Scientist: The binder covers a patch of strands and adjoining loops on a Burkholderia glyoxalase/bleomycin resistance protein/dioxygenase.

The target sequence is: MHQMIFVNLPVADLPRAKAFYVGLGYEVVPAYTTGQRACIRISDAIFAMLLERPFFQTFTGKTVVEPATHVQVLPCLSCDSRAEVDSVVAKARAAGGTVPRQPQVYPGMYSHDFADPDGHEWGLICVEQQAATQGPAS

The starting minibinder, 70 residues long, is: SRERRRLESKLRWAARMRAEYQRGLERTLAELAAGEGDPDEKRALARRLRRAMGYLAFKIYKLKRQLAQQ

In silico complex, binder last:
């Protein structure tokens, strides 16, 4: 079983991209950060590697996407509550990201999205079981 | 036991919600095929429902393992 995921994202302006993810409350990992890339720790198992576009291009012969107009991937992070979803979106907006659409409220589910300054989109989802009182009394 | 009953309640809820989201997804995809409503909004809803179902599939797996240990 795999322990971690590292998502590589091409960015146009590494200091700007770093500042955005720090503004979300995520941690820069200095041991894996250089002038051409930054490692952002989202959780113990989830990392984003922000690579300046010329550096990203050295790893592939394929066209590196322009995230403002093309999609690379649509990752989604789970949250423990609606409040956590709203908090992350508020931080994303304050840190210079955008919020491309309204949140979805659906029975047992709350979902939202944000985009970073380069245009990479992230989904956020909370699937809430109602209070324990919906089942047998504890 | 109280812990077993708690886990079973969570499992029933998760299974029910996953089935509900599957029906919602089928409806949303049918509406897309019929050209009903805003296609961008329906694509987003379909994506969000699929994500919720995936999350619940993992939750159901973990709950069944926990129940097997009771």
């Amino acid at each position: 079983m795999h322990q971690m995921i590292f998502v590589n994202l091409p960015v146009a302006d590494l200091p700007r991209a770093k500042a955005f993810y720090v503004g979300l409350g995520y941690e820069v990992v200095p041991a894996y950060t250089t002038g051409q890339r930054a490692c952002i720790r989202i959780s113990d198992a989830i990392f984003a590697m922000l690579l300046e576009r010329p550096f990203f291009q050295t790893f592939t012969g394929k066209t590196v996407v322009e995230p403002a107009t093309h999609v690379q991937v649509l990752p989604c992070l789970s949250c423990d509550s609606r409040a956590e979803v709203d908090s992350v979106v508020a931080k994303a907006r304050a840190a210079g990201g955008t919020v491309p659409r309204q949140p979805q409220v659906y029975p047992g589910m709350y979902s939202h999205d944000f985009a970073d300054p380069d245009g990479h989109e992230w989904g956020l989802i909370c699937v809430e079981q109602q209070a324990a009182t919906q089942g047998p009394a504890s | 036991s109280r812990e077993r009953r708690r886990l079973e309640s969570k499992l029933r809820w998760a299974a029910r919600m996953r089935a509900e989201y599957q029906r919602g997804l089928e409806r949303t995809l049918a509406e897309l095929a019929a050209g009903e409503g805003d296609p961008d909004e329906k694509r987003a809803l379909a994506r969000r429902l699929r994500r919720a179902m995936g999350y619940l599939a993992f939750k159901i797996y973990k709950l069944k393992r926990q129940l097997a240990q009771q």

How do they fit together?

Colleague: The binder's second helix lies across the strands, with Arg48 and Arg51 forming salt bridges to target Asp113, and Tyr55 against target Ser78 and Val127. From the first helix, Tyr21 meets target Tyr106 and the loop after it. All structures and binding effects here come from computation alone, without measurement.

Scientist: Each step modifies the current lead, initially this design. Which way does binding move with W13F+R48E?

Colleague: Predicted binding deteriorates sharply. No reliable pose emerges, so the new contacts are unknown. Binder Trp13 originally rests on target Val127, Glu128 and Gln129, while Arg48 pairs with target Asp113. A glutamate might repel that aspartate, but the two substitutions cannot be judged separately.

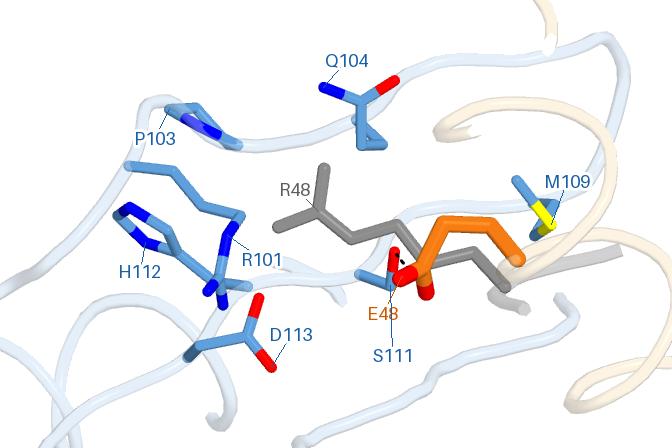
R48E near target Arg101, Gln104, Ser111 and Asp113, with the old side chain gray, the new one orange and target residues blue. In every panel, a dashed line is a polar contact in that particular model; the text goes by what most predictions agree on, which may be fewer bonds.

Scientist: Does R51N improve, impair or maintain binding?

Colleague: It is predicted to improve binding, and becomes the current lead. The shorter, neutral asparagine stays against target Cys76 but gives up the Asp113 salt bridge and a hydrogen bond to the Leu74 backbone. Binder Tyr21, Ala44 and Arg47 gain packing, so the helices may settle better without the long arginine.

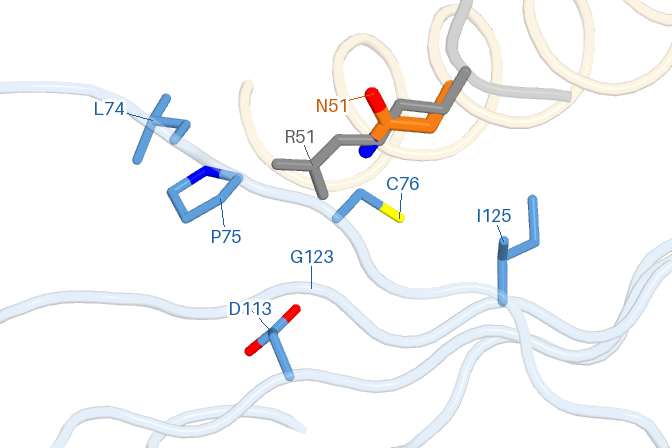
R51N beside target Leu74, Cys76 and Asp113.

Scientist: Is R48Y likely to harm binding?

Colleague: No, it is predicted to be neutral, and is not kept. Tyrosine trades the salt bridge with target Asp113 for a hydrogen bond and reaches Cys76, Met109 and Gly123. That broader packing may only offset what is lost, including a hydrogen bond to the target's Gln102 backbone.

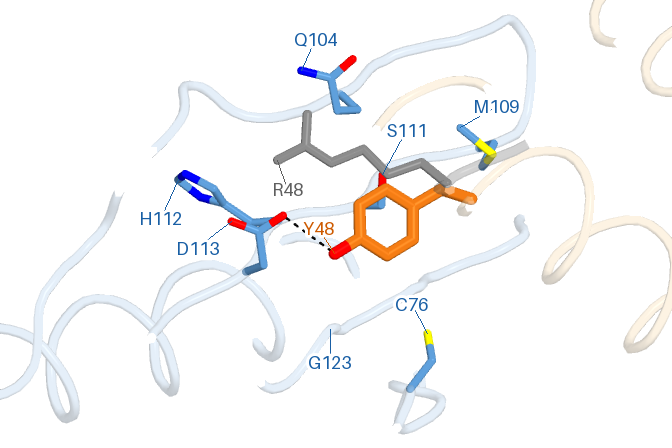
R48Y among target Cys76, Gln104, Met109 and Asp113.

Scientist: How does L49F compare with the current lead in affinity?

Colleague: It matches the lead closely in the predictions, so leucine stays. Binder Leu49, on the second helix, touches target Tyr106, and phenylalanine adds Met109. However, binder Tyr21 and Leu45 each lose some packing, which may cancel the gain.

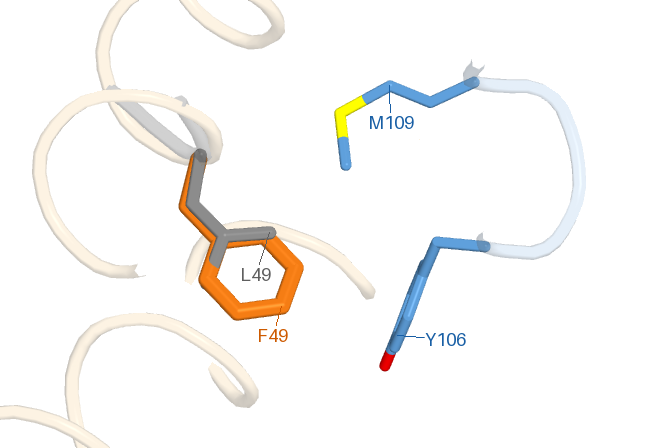
L49F beside target Tyr106 and Met109.

Scientist: What would you expect from D40E+Y55V?

Colleague: Expect roughly unchanged binding, with neither carried forward. Binder Asp40 has no stable partner, whereas the longer glutamate forms a salt bridge with target Arg101. Valine at 55 keeps target Val127 but loses Ser78. The substitutions could each be neutral or could offset one another.

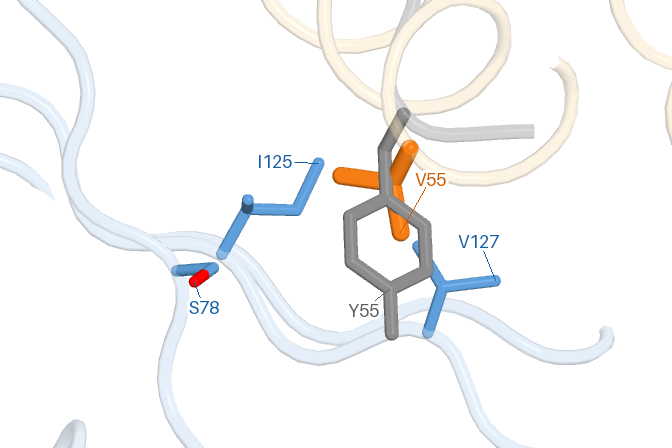
Y55V near target Ser78, Ile125 and Val127.

Scientist: In which direction does K10R shift binding?

Colleague: No shift is predicted, and the lead stands. Binder Lys10 only grazes target Gln129. Arginine makes fuller contact, but this peripheral touch seems to add little.

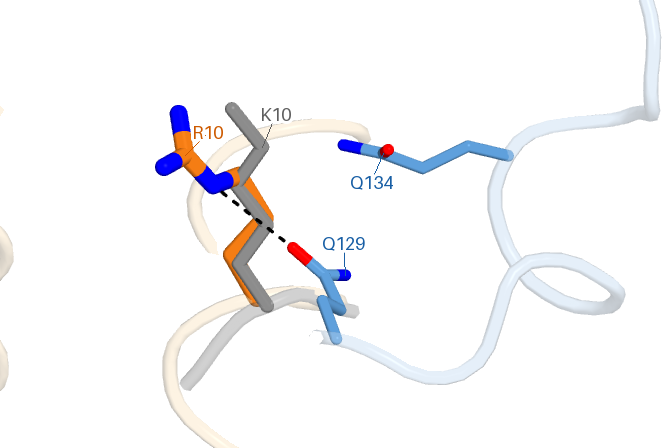
K10R near target Gln129 and Gln134.

Scientist: What is your estimate for L49Y?

Colleague: It is expected to impair binding. The side chain moves from target Tyr106 to Met109, and binder Tyr21 loses its packing against target Pro107. Since phenylalanine is tolerated, the added hydroxyl may be a poor fit for this largely nonpolar spot.

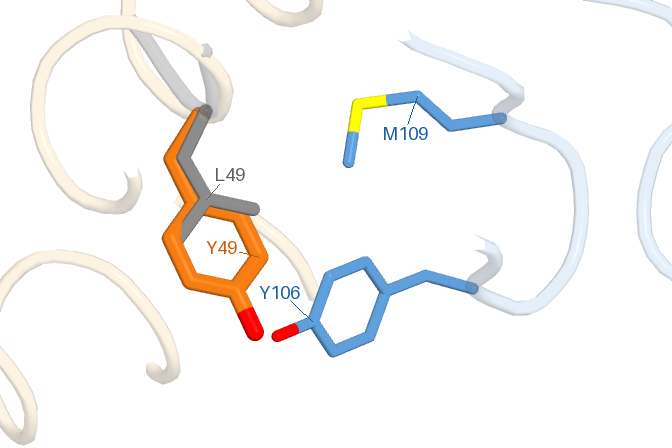
L49Y beside target Tyr106 and Met109.

Scientist: Would L45K be harmful?

Colleague: No, its computed effect is neutral, leaving the lead as it is. Lysine lies against target Gln104 and Tyr106 just as leucine does. Its hydrocarbon stem can plausibly supply the packing while its charged tip stays in water.

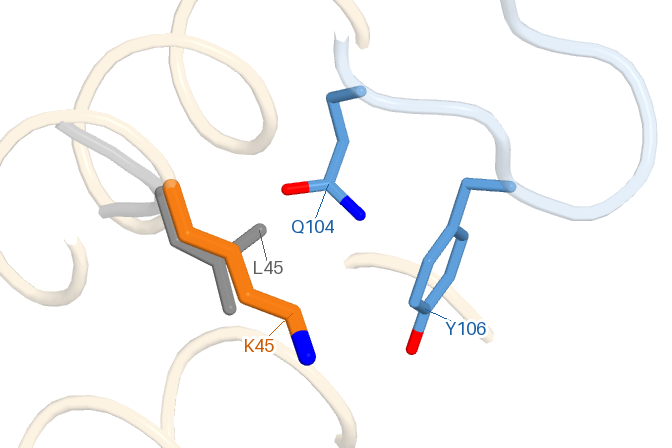
L45K beside target Gln104 and Tyr106.

Scientist: How does L49K measure up to the current lead?

Colleague: Its predicted affinity falls far short. Lysine still touches target Tyr106, but binder Tyr21 loses its hydrogen bonds to the backbone of target Pro107 and Gly108. Unlike position 45, this site may be too enclosed for a charge, which would then unsettle the neighboring contacts.

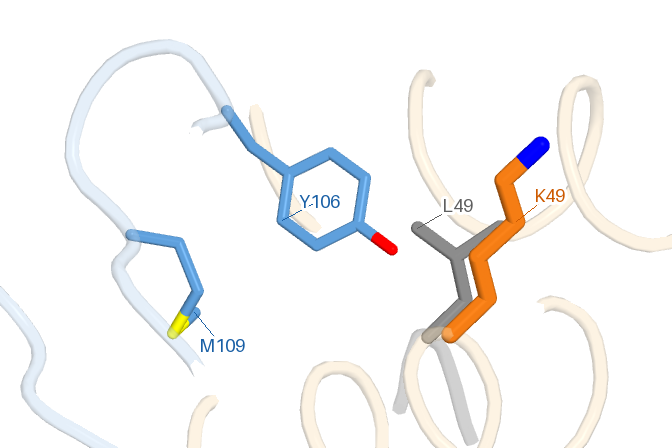
L49K beside target Tyr106 and Met109.

Scientist: What should I expect with A44E?

Colleague: Expect weaker binding. Binder Ala44 touches target Arg101, and glutamate keeps that contact while adding a salt bridge, so the contacts do not explain the decline. One possibility is that the ion pair fails to repay the cost of shedding water.

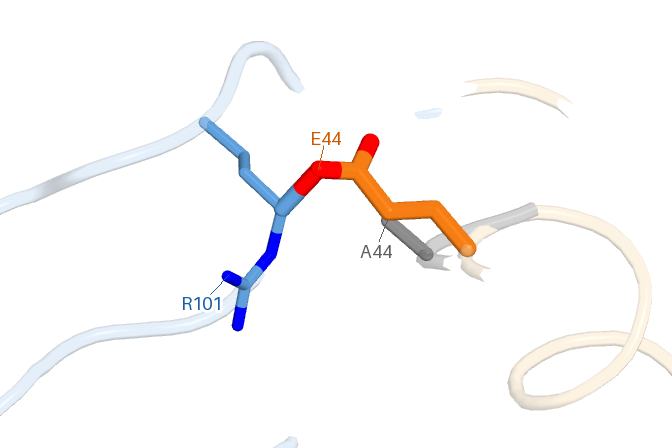
A44E beside target Arg101.

Scientist: Which way does binding go with R48A?

Colleague: Computed binding improves, making this the current lead, with R51N retained. Alanine gives up arginine's contacts with target Gln102, Ser111 and Asp113, and sits against Gln104 and Met109. Binder Glu41 now takes over the hydrogen bond to the Gln102 backbone and touches Arg101. Bulky tyrosine is tolerated at 48, but a small, helix-favoring residue may let the helix seat more comfortably.

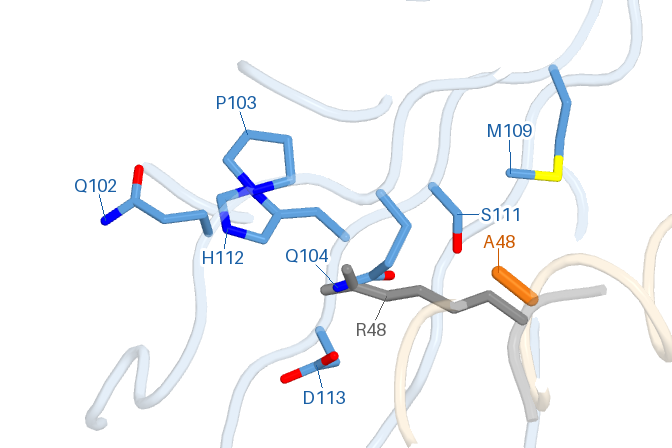
R48A near target Gln102, Gln104, Met109 and Asp113.

Scientist: Would E20F+R47M improve, impair or maintain binding?

Colleague: The pair is predicted to impair binding. Phenylalanine replaces binder Glu20's hydrogen bond to target Tyr106 with packing against Tyr106 and Pro107. Methionine removes a positive charge near target Arg101 but nearly loses contact with Leu74. Binder Glu41 also lets go of target Arg101 and Gln102. Either substitution could be responsible.

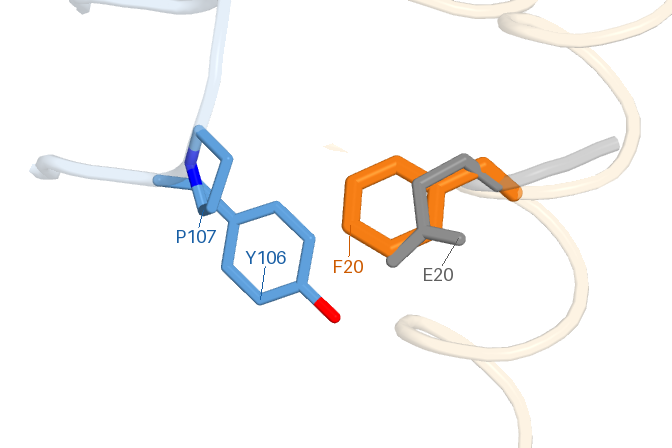
E20F beside target Tyr106 and Pro107.

Scientist: Is K10E likely to hurt?

Colleague: No, the prediction is neutral, so it is not adopted. Neither lysine nor glutamate holds a lasting target contact here. Binder Glu20 and Lys59 gain hydrogen bonds to target Tyr106 and Gln129 respectively, without evident benefit.

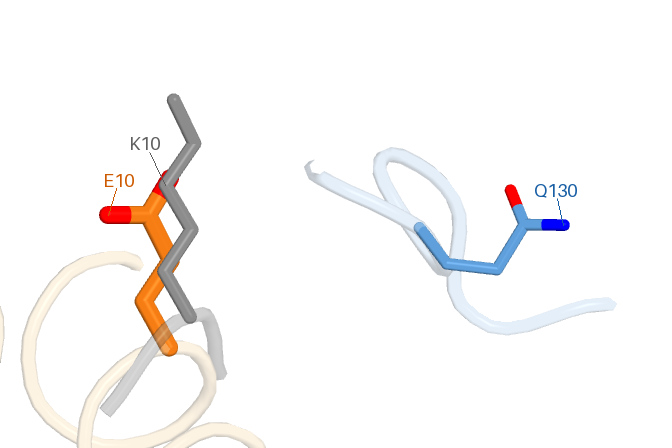
K10E near target Gln130.

Scientist: How does K10H compare with the current lead?

Colleague: Its modelled affinity is a close match, and lysine stays. Histidine just brushes target Gln129, where lysine has no firm contact. This first-helix position appears indifferent to charge.

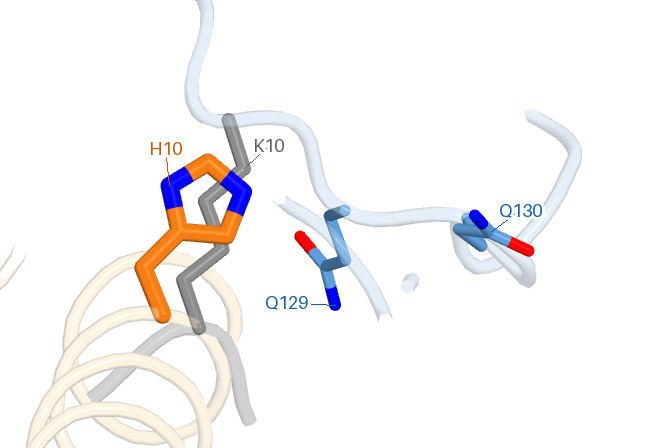
K10H near target Gln129 and Gln130.

Scientist: What would you expect if L49P were applied?

Colleague: Expect weaker binding, probably. Proline retains the contact with target Tyr106, but it lacks the backbone amide hydrogen that a helix uses and may distort the second helix. Consistent with a shift, binder Tyr21 and Arg27 lose hydrogen bonds to target Gly108 and Tyr106 respectively.

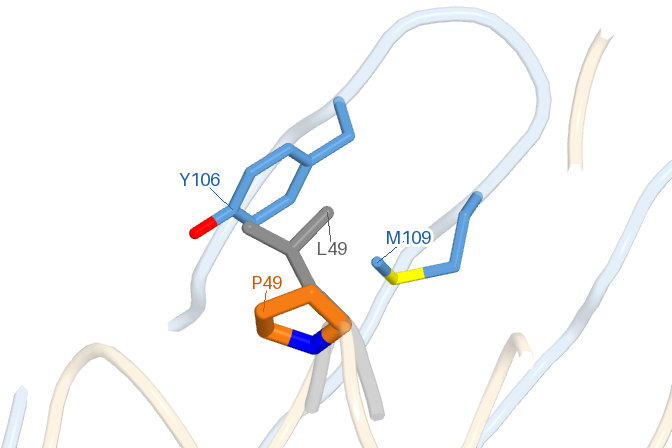
L49P beside target Tyr106 and Met109.

Scientist: Does R27F move binding in either direction?

Colleague: No change is predicted, and the lead holds. Binder Arg27 donates a hydrogen bond to target Tyr106, while phenylalanine finds no consistent partner. That bond appears dispensable.

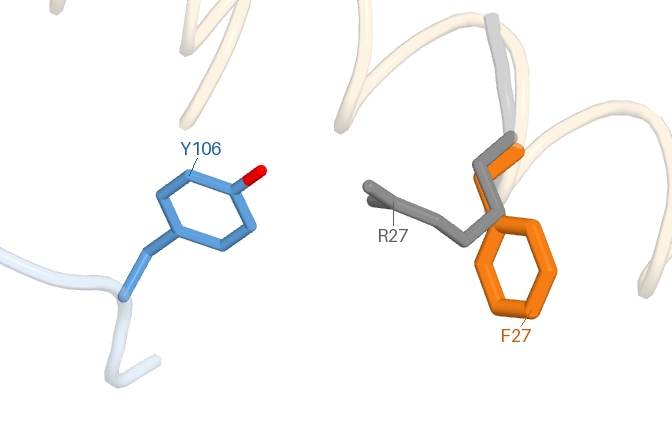
R27F near target Tyr106.

Scientist: What is your estimate for Y21F+F58N?

Colleague: Binding is predicted to improve, and both substitutions join the current lead. Without its hydroxyl, binder residue 21 loses its hydrogen bonds to the target's Pro107 and Gly108 backbone, but adds packing against Gly108 and Val127 while keeping Tyr106 and Met109. Binder Glu20 also engages Tyr106 more fully. Position 58 has no stable target contact before or after. Better seating of the ring is a plausible cause, though neither substitution is assessed alone.

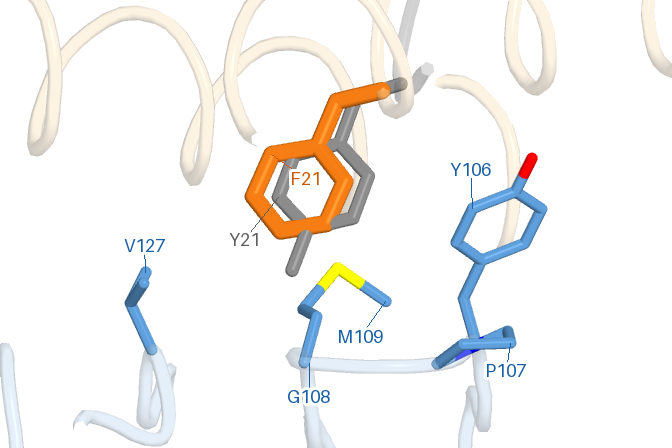
Y21F among target Tyr106, Pro107, Gly108, Met109 and Val127.

Scientist: Is G24W+L49M likely to be harmful?

Colleague: Yes, it is predicted to weaken binding. Binder Gly24 hydrogen-bonds to target Tyr106 through its backbone, while tryptophan both bonds to and leans on that residue. Methionine keeps leucine's contacts with target Tyr106 and Met109. However, binder Phe21 loses target Val127, and Glu20 loses its backbone bond to Tyr106. Crowding is possible, but the blame cannot be divided.

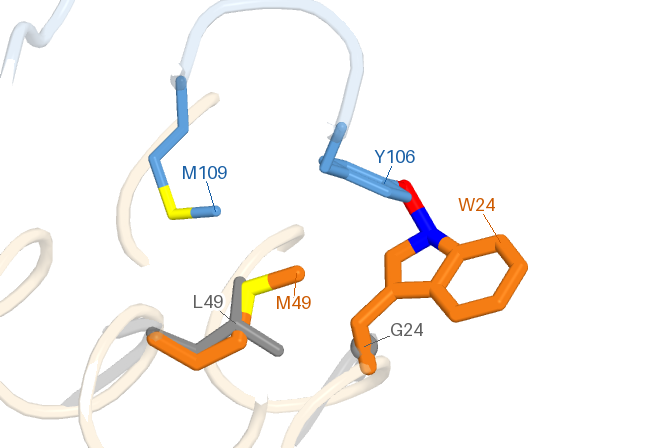
G24W and L49M around target Tyr106 and Met109.

Scientist: How does Y55D compare with the current lead in affinity?

Colleague: It falls far short in the predictions, with no dependable bound arrangement. Binder Tyr55 covers target Ser78 and Val127 and hydrogen-bonds to Gln129. Valine is tolerated there alongside D40E, so the trouble is probably a charge facing nonpolar surface more than the missing ring.

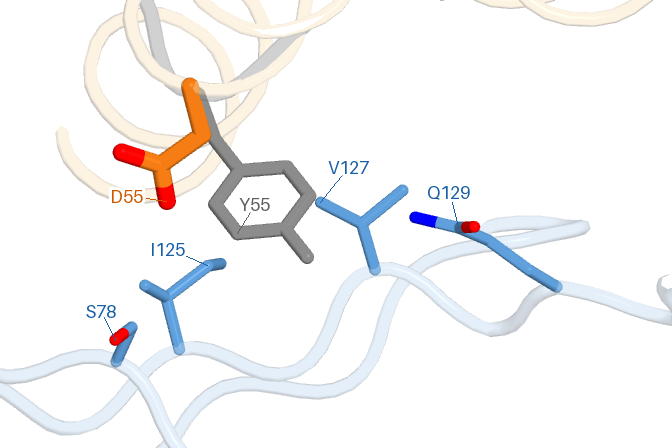
Y55D laid onto the earlier design's pose, near target Ser78, Ile125, Val127 and Gln129.

Scientist: Which design ranks highest overall?

Colleague: The one carrying Y21F+R48A+R51N+F58N, whose predicted binding is far better than the starting design's and whose interface is modelled with confidence.

Its sequence is: SRERRRLESKLRWAARMRAEFQRGLERTLAELAAGEGDPDEKRALARALRNAMGYLANKIYKLKRQLAQQ

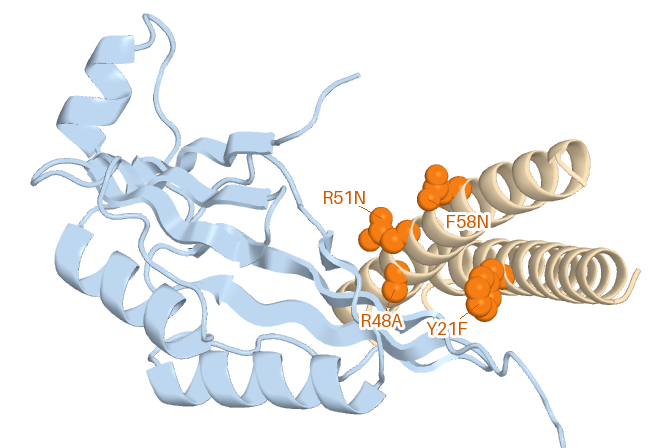
The whole final complex, with the target pale blue, the binder pale orange and side chains that differ from the start as orange spheres.

Scientist: What does this target want from a binder?

Colleague: The predictions favor nonpolar cover over target Tyr106, Met109 and Val127, supplied by binder Phe21, Leu49, Ala52, Tyr55 and Leu56. Leucine or phenylalanine suits position 49. Support for Phe21 comes paired with Asn58, and that for positions 52 and 56 rests on contacts alone. Over the strands near target Cys76 and Gln104, the binder's compact, neutral Asn51 and Ala48 are preferred to arginines, even at the cost of salt bridges to target Asp113. Binder positions 10, 27 and 45 tolerate the substitutions examined.

The predictions argue against lysine, tyrosine or proline at 49, aspartate at 55 and glutamate at 44. They also discourage W13F+R48E, E20F+R47M and G24W+L49M, though which member of each pair is at fault remains uncertain. Overall, they favor well-fitted, uncharged side chains in the middle of the interface over extra salt bridges or sheer bulk.